The most distinctive residue at this site was an arginine on one of the target's helices, ringed in the starting model by acidic side chains and leucines from the binder. The target was a MarR family DNA-binding transcriptional regulator from Actinocatenispora rupis, and the design was a 93-residue helical minibinder.

Target sequence: MSSYMNMERVMDTPERPIGYWLRHLDTLIERRFAATLGDIGLVRRDWQVLNTVARQPRDRAGVAAALAPFWTDDERDADGVLSDLAARGWLDLGDPVTLTATGRTAYDGVAERIGRDRETLTAGLAPGEYAEVVRVLAVMAGNAERSLAC

Starting binder: MLSKKEKKEEALDKAEKYLQEFFKLLKEFKKNIDKDPELAEKLKKKMEKIYEEQKKVVYEGLKEVPLGFDDLAQDQYIAMQRMQRELMEMANR

Modelled complex:
């Protein structure tokens, strides 16, 4: 019985392949985001509408157009989300759709918390490490795309 | 010279425009796939080009933004995944 065999048994725990980490990290990031939104009764679609409105003036059709790629197979449409947020007092459904003062205050508070969640996730990384992770993942995705494509 | 914030906003604006054009073309593709296959193929080629351009904008413009908790950047990456799935479904139909 070699010492290499003993080291292999030790190494069998808890080393995980890249696919595990990609799925696990994505899930954890989503859970944190959902928890931050959930503290004030929001889900991701509410937040997407708020961001869309906060970034630039849009009429209701413009909000729907910006969000259509995310919502084409779900039950709640943009008009429903807009109506709910307006009923909450956070949107004014004029032309353009705008945040109310109450909505702006709530939006800014959530955005600040999301910023702190981001800092927590990347704590301990050296400068440039995040960008290098993204670059490496993009290279691997490109390799996979070429192997599957025409 | 653009700041990091201005570069992020520029990338988001470009990515949003590409995404909206892709989704518009997808709707047109689905309307025409059975009745005008030549037009459908032209639309597919345009959508492939838009996807490649959006990938460039997102990768270069948002590479410093942590995923998953920058809601706008995360939305663009989710949209890219959807665009890729739609293109793959077109190839398999």
């Amino acid at each position: 019985m070699s010492s290499y065999m003993n080291m292999e048994r030790v190494m069998d725990t808890p080393e995980r392949p890249i696919g595990y980490w990609l799925r696990h990290l994505d899930t954890l990031i989503e859970r944190r985001f959902a928890a931050t939104l959930g503290d004030i009764g929001l889900v991701r679609r509410d937040w997407q509408v708020l961001n869309t409105v906060a970034r630039q003036p849009r009429d209701r059709a413009g909000v729907a157009a910006a969000l259509a790629p995310f919502w084409t197979d779900d039950e709640r449409d943009a008009d429903g989300v807009l109506s709910d947020l307006a009923a909450r007092g956070w949107l004014d459904l004029g032309d353009p759709v705008t945040l109310t003062a109450t909505g702006r205050t709530a939006y800014d508070g959530v955005a600040e918390r999301i910023g702190r969640d981001r800092e927590t996730l990347t704590a301990g990384l050296a400068p440039g490490e995040y960008a290098e992770v993204v670059r490496v993942l993009a290279v691997m995705a490109g390799n996979a795309e070429r192997s599957l494509a025409c | 010279m653009l700041s990091k914030k201005e570069k992020k906003e520029e990338a988001l604006d470009k990515a949003e425009k590409y995404l909206q054009e892709f989704f518009k073309l997808l709707k047109e593709f689905k309307k025409n796939i059975d009745k005008d296959p030549e037009l459908a193929e032209k639309l597919k080629k345009k959508m492939e080009k838009i996807y490649e351009e959006q990938k460039k904008v997102v990768y270069e413009g948002l590479k410093e933004v942590p995923l998953g908790f920058d809601d706008l950047a995360q939305d663009q990456y989710i949209a890219m995944q959807r665009m890729q799935r739609e293109l793959m479904e077109m190839a398999n139909r």

Every structure and binding effect here was computed, so treat them as plausible estimates rather than measurements. Each step mutated the current lead, meaning the best binder up to that point.

## Step 1: D71P

Binder D71, at the start of helix 3, lay against target F33 and W47 and hydrogen-bonded to the latter. D71P weakened predicted binding and was dropped. The variant could not be placed reliably, although losing the hydrogen bond was one plausible cause.

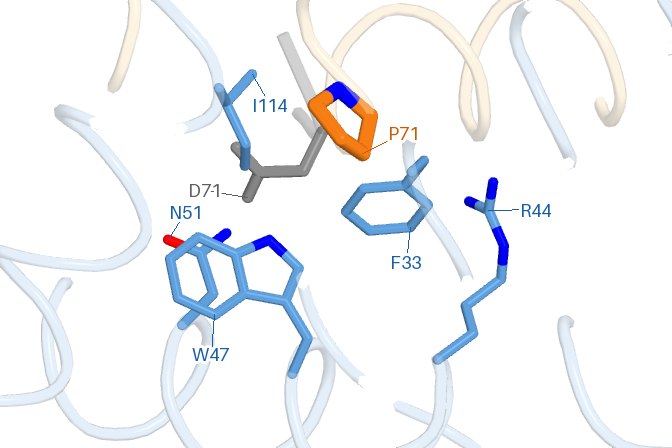
D71P with the old side chain in gray, the new one in orange, and target residues including F33, R44 and W47 in blue. Dashes in these pictures mark polar contacts in a single prediction; some don't hold up in repeat predictions, and the text doesn't count them.

## Step 2: L67V

In the binder's loop, L67 hydrogen-bonded to target Y130 through its backbone. With L67V, the modelled complex stayed about as strong as before, and the lead stood. Valine leaned on Y130 instead, perhaps an even trade.

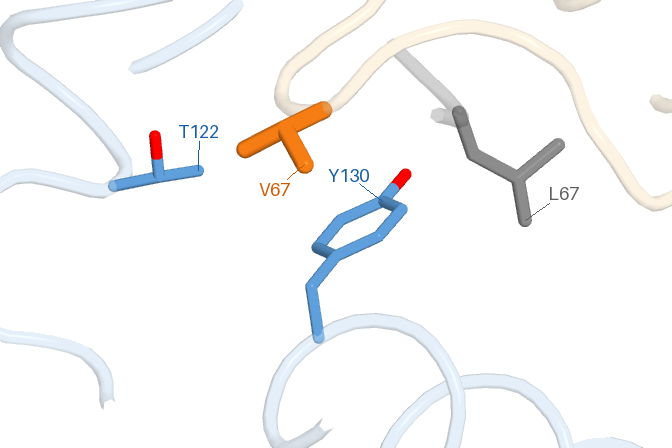
L67V beside target T122 and Y130, with the old binder laid onto the new pose.

## Step 3: G68A

Neighbouring G68 only grazed target I29. According to the prediction, the G68A variant bound much like the current lead, so it was not kept. Alanine touched target Y130 and made backbone hydrogen bonds to it and R118, with no evident benefit.

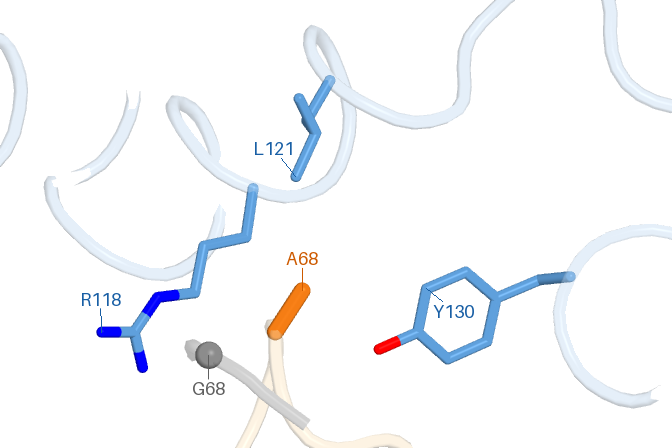
G68A near target R118, L121 and Y130, with the old binder laid onto the new pose.

## Step 4: L72E

On binder helix 3, L72 rested against target N51 and R55. L72E pushed predicted binding sharply upward and became the current lead. Glutamate kept the N51 contact and formed a salt bridge with R55, while binder E9 lost its own. Binder Q20 also gained contacts with target A66 and P69. A carboxylate probably suited this polar, positive patch much better than leucine had.

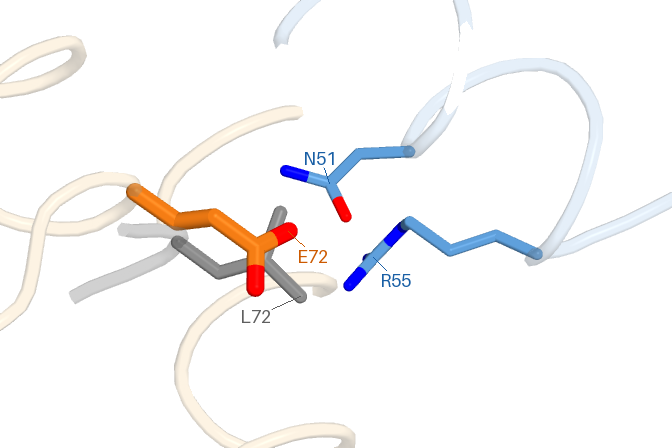
L72E with target N51 and R55.

## Step 5: D71P

In the new lead, D71 touched target F33 and hydrogen-bonded to W47 and, through its backbone, R44. Following D71P, predicted binding was reduced, so aspartate stayed. Proline kept the backbone bond and nestled against target F33, W47 and I114, but that nonpolar contact apparently could not replace the W47 hydrogen bond.

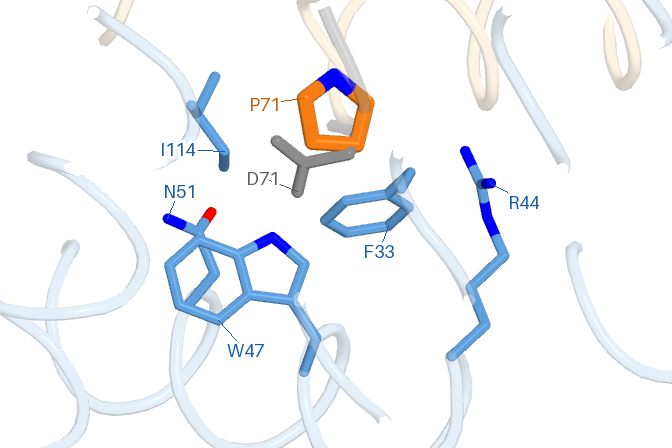
D71P among target F33, R44, W47 and I114.

## Step 6: Y59H/F69L/R82L

Binder Y59 touched target R135 and A138, and binder F69 sat among target I29, R118, L121, T122 and Y130. Binder R82 hydrogen-bonded to the target backbone at P69 and F70. Y59H/F69L/R82L greatly weakened predicted binding and was discarded. No dependable arrangement emerged. A smaller loop side chain or the loss of arginine's bonds could have mattered, but neither was tested alone.

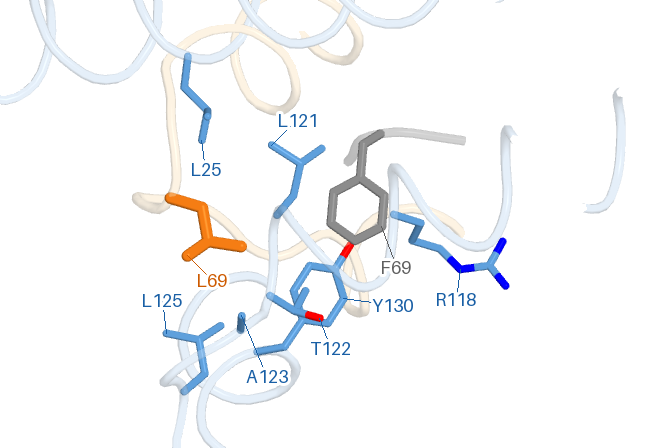
F69L near target R118, L121, T122 and Y130, with the variant laid onto the earlier design's pose.

## Step 7: D71E

D71E added a methylene to the aspartate beside target F33, R44 and W47. Owing to this mutation, the modelled complex weakened, and the lead stood. Glutamate still bonded to W47 and reached target R118 for a salt bridge, but gave up F33 and R44, while binder Q20 lost its hydrogen bonds. Length seemed to matter here as well as charge.

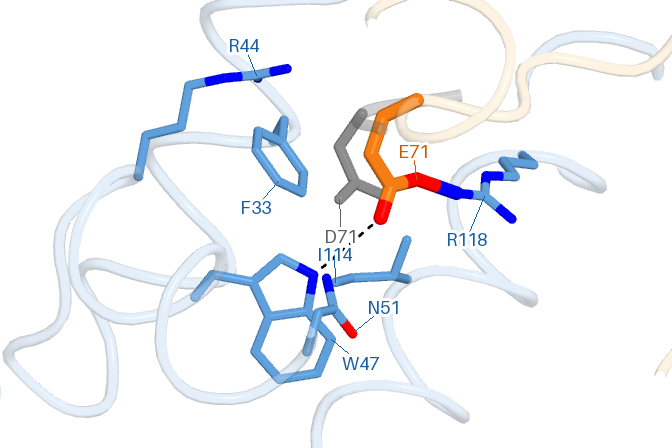
D71E with target F33, R44, W47 and R118.

## Step 8: E9I/D13N/Q20V

On binder helix 1, E9 hardly reached target R55, whereas D13 formed a salt bridge with it. Binder Q20 touched target P69 and bonded to the backbone of A65 and A66. The E9I/D13N/Q20V variant was predicted to bind better than the current lead and replaced it.

Binder N13 hydrogen-bonded to target R55 and Q56, while I9 and V20 made only glancing contact. Binder L12 and E16 settled against target R55 and A66, respectively. Asparagine's extra partner may have helped, but the gain belonged to the set.

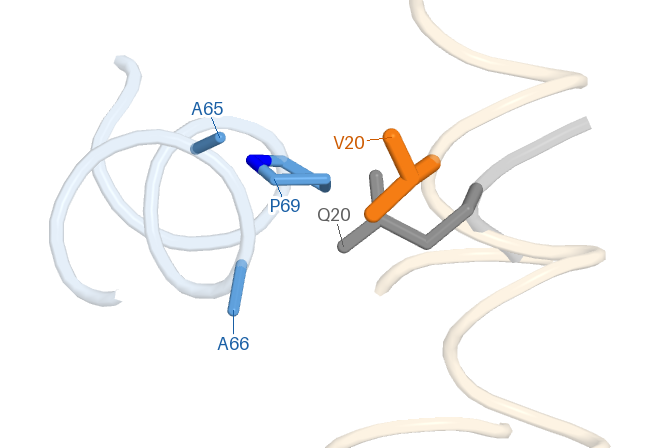
Q20V beside target A65, A66 and P69.

## Step 9: N13K

N13K replaced the amide that bonded to target R55 and Q56. Basically, it drove predicted binding steeply downward, and N13 stayed. The model gave no trustworthy complex, so repulsion between lysine and the nearby target arginines remained a guess.

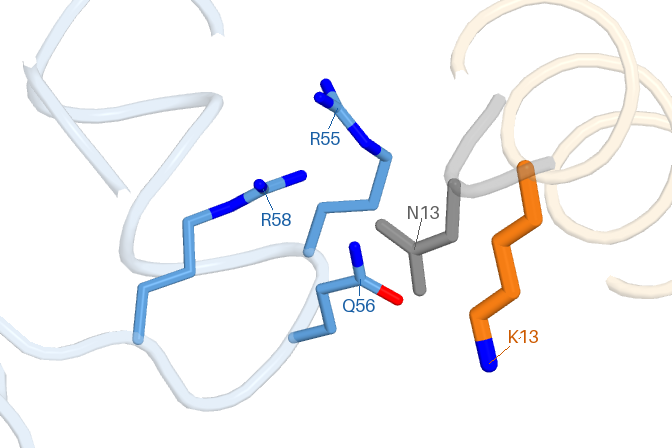
N13K near target R55, Q56 and R58.

## Step 10: D75E

Binder D75 formed a salt bridge with target R44, hydrogen-bonded to Q48 and touched F70. Following D75E, computed binding was greatly reduced, and the mutation was dropped. The binder shifted, leaving glutamate without a stable partner. Presumably the longer side chain could not fit the same polar network.

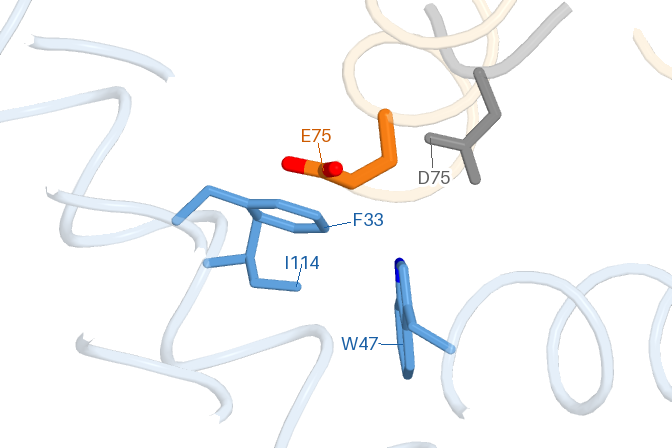
D75E with target F33, W47 and I114, the old binder being laid onto the new pose.

## Step 11: F23H

Binder F23 lay over target A68 and P69. F23H strengthened predicted binding and joined the lead. Histidine touched the same residues, so the contacts did not explain the gain. A smaller, more polar ring may simply have suited the spot.

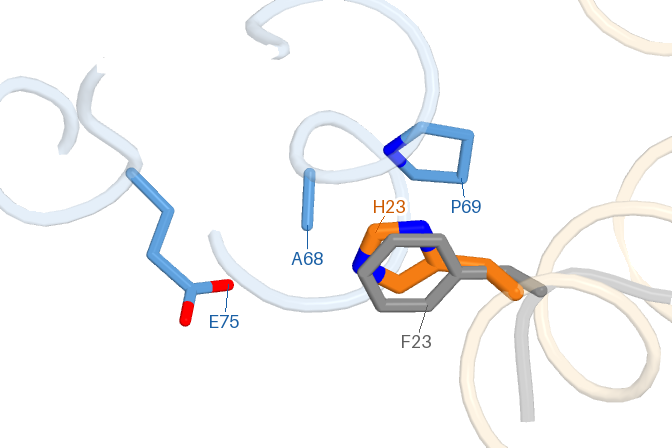
F23H near target A68, P69 and E75.

## Step 12: V20R/Q74F/R82M

Binder V20 skimmed target A65, A66 and P69, binder Q74 brushed target E30, and binder R82 bonded to the target's P69 backbone. Owing to V20R/Q74F/R82M, the predicted complex weakened severely, and the set was rejected. The binder moved, and none of the new side chains held a consistent contact. As in step 6, losing R82 was a suspect without being isolated.

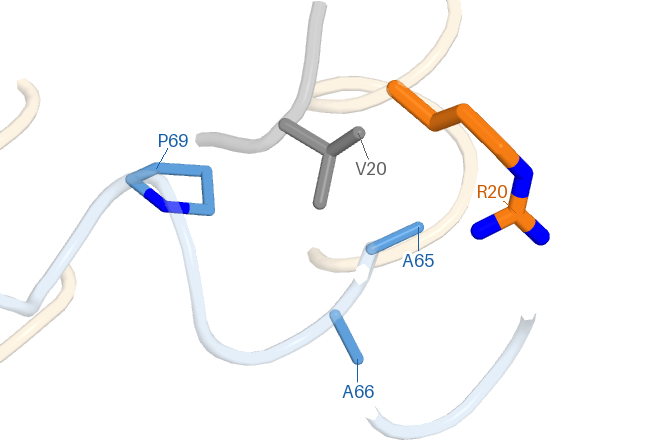
V20R beside target A65, A66 and P69.

## Step 13: L19M/K27V/E72Q

Binder L19 touched target P69 and F70, binder K27 had no regular partner, and binder E72 met target N51 and R55. According to the prediction, L19M/K27V/E72Q bound worse than the current lead, which stayed. Methionine kept leucine's contacts, and glutamine hydrogen-bonded to N51 and R55. The missing salt bridge was a likely cause, consistent with step 4, though the other mutations could have contributed.

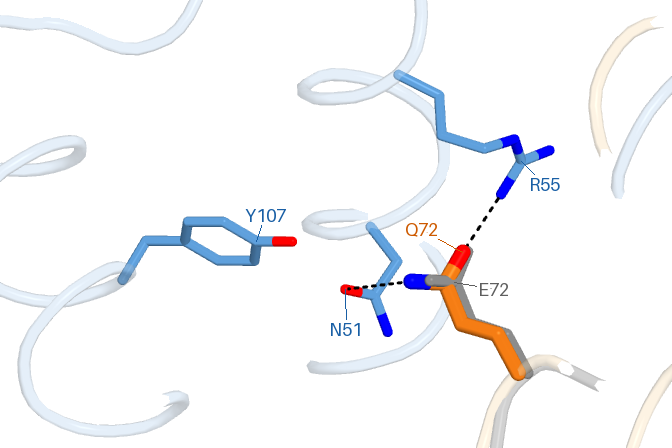
E72Q with target N51, R55 and Y107.

## Step 14: I9N/G68V/D71P

By now, binder I9 rested on target R55, and the G68 backbone bonded to target Y130. Binder D71 touched target F33, hydrogen-bonded to W47 and N51, and paired with R118. I9N/G68V/D71P pushed expected binding downward and was not kept.

N9 still touched R55, but proline lost aspartate's polar bonds. V68 lay against target R118, L121, T122 and Y130, while binder F69 left the last three for target F33 and I114. Valine may have displaced the ring, compounding the loss of D71.

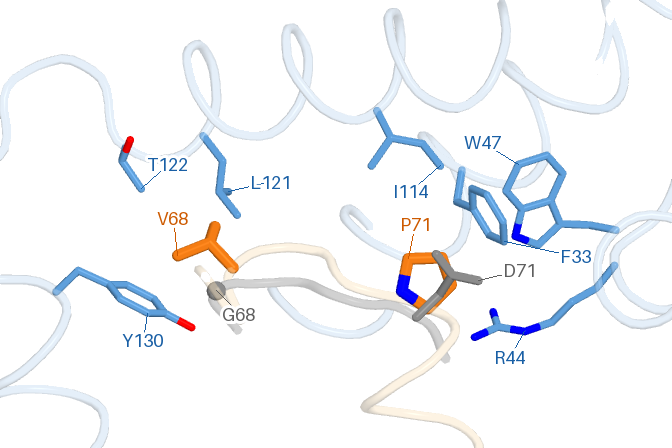
D71P and G68V with target residues including F33, I114, L121 and Y130.

## Step 15: N13Q/F69E/D71I

Binder N13 bonded to target R55 and Q56, binder F69 occupied the patch around target L121, and D71 held the network just described. Following N13Q/F69E/D71I, predicted binding was much reduced, and the lead stood. Glutamine lost the hydrogen bond to R55, glutamate touched only target R118, and isoleucine only target F33. Putting charge on a largely nonpolar patch and hydrocarbon among polar partners probably both hurt.

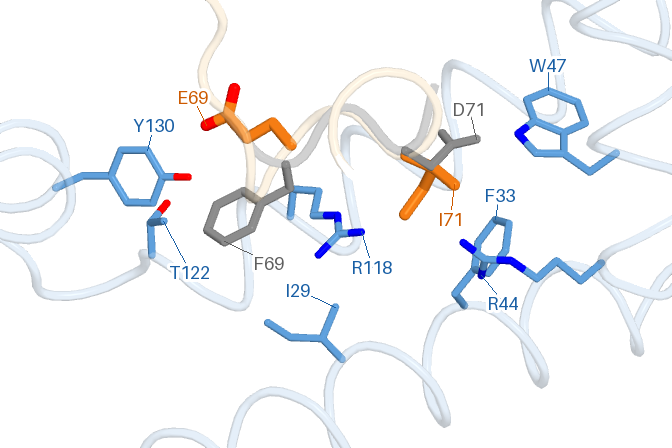
F69E and D71I with target residues including I29, F33, W47, R118 and Y130.

## Step 16: Q76M

Binder Q76 leaned on target F70. Q76M left predicted binding essentially unchanged and was not adopted. Methionine made the same contact, suggesting that the amide was dispensable.

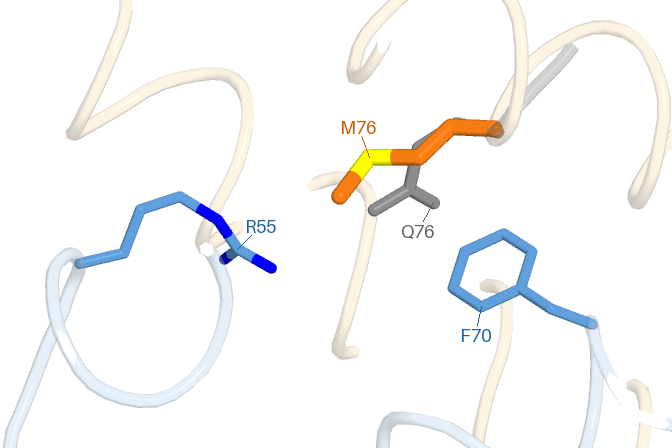
Q76M near target R55 and F70.

## Step 17: E16I/L19V/D71S

Binder E16 formed salt bridges with target R55 and R58, binder L19 covered target P69 and F70, and binder D71 bonded to target W47, N51 and R118. Owing to E16I/L19V/D71S, the modelled complex weakened drastically, and the set was discarded. In the shifted binder, isoleucine touched target A66 and F70, valine kept leucine's partners, and serine retained only target F33. Removing acids from an arginine-rich interface was a reasonable explanation, though the individual costs were unknown.

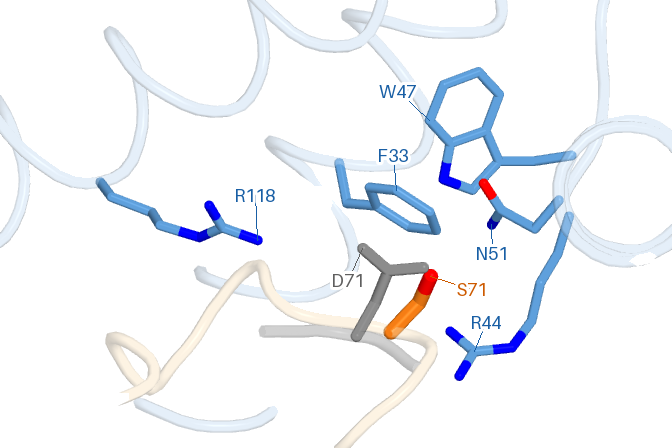
D71S among target F33, R44, W47, N51 and R118.

## Step 18: G68D

Binder G68 made a backbone hydrogen bond to target Y130. The G68D variant was predicted to bind about as well as the current lead, so glycine stayed. Aspartate rested against Y130 without that bond, which suggested the bond was not essential.

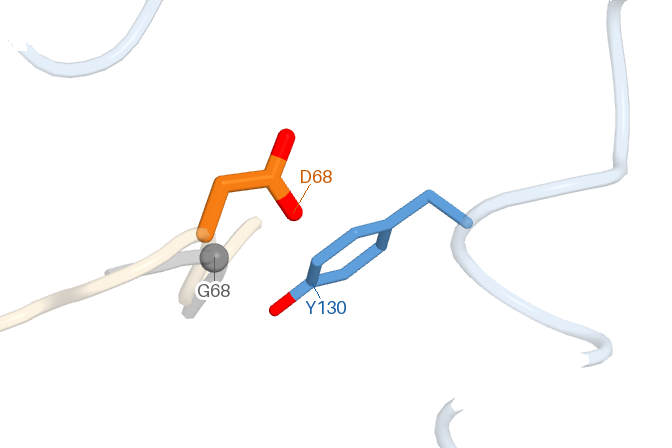
G68D beside target Y130.

## The resulting design

The best design carried E9I/D13N/Q20V/F23H/L72E. It was predicted to bind far better than the start, through a confidently modelled interface.

Final binder: MLSKKEKKIEALNKAEKYLVEFHKLLKEFKKNIDKDPELAEKLKKKMEKIYEEQKKVVYEGLKEVPLGFDDEAQDQYIAMQRMQRELMEMANR

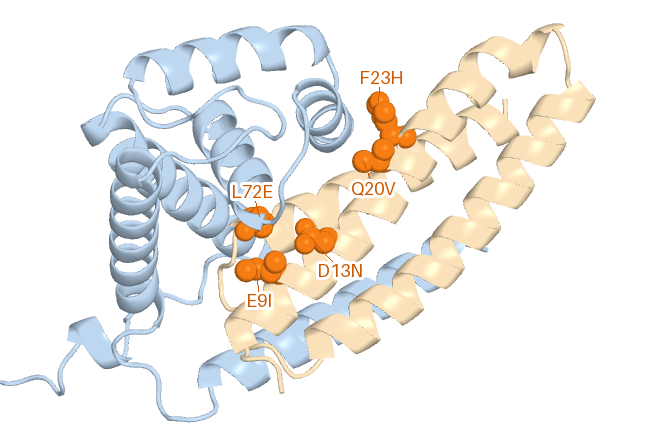
The final complex, with the target in pale blue, the binder in pale orange and side chains that differ from the start as orange spheres.

## What the target wanted

The predictions favored acids facing the target's arginines: binder E16 at R55 and R58, E72 at R55, D71 at R118, and D75 at R44. Glutamate at 72 gave the clearest gain, whereas 71 and 75 preferred the shorter aspartate. Neutral N13 served well beside target R55 and Q56.

Around these, the favored models placed binder F69 against target I29, L121 and Y130. Binder L19, H23, A79 and M83 covered the target's A68 to F70 stretch, with histidine preferred over phenylalanine at 23 and binder R82 bonding to the backbone. Binder positions 67, 68 and 76 tolerated the single mutations tried.

The predictions argued against lysine at 13, proline at 71, and lengthening the aspartate at 71 or 75. Replacing binder E16, F69 or R82 also looked risky, although that evidence came only from combined mutations.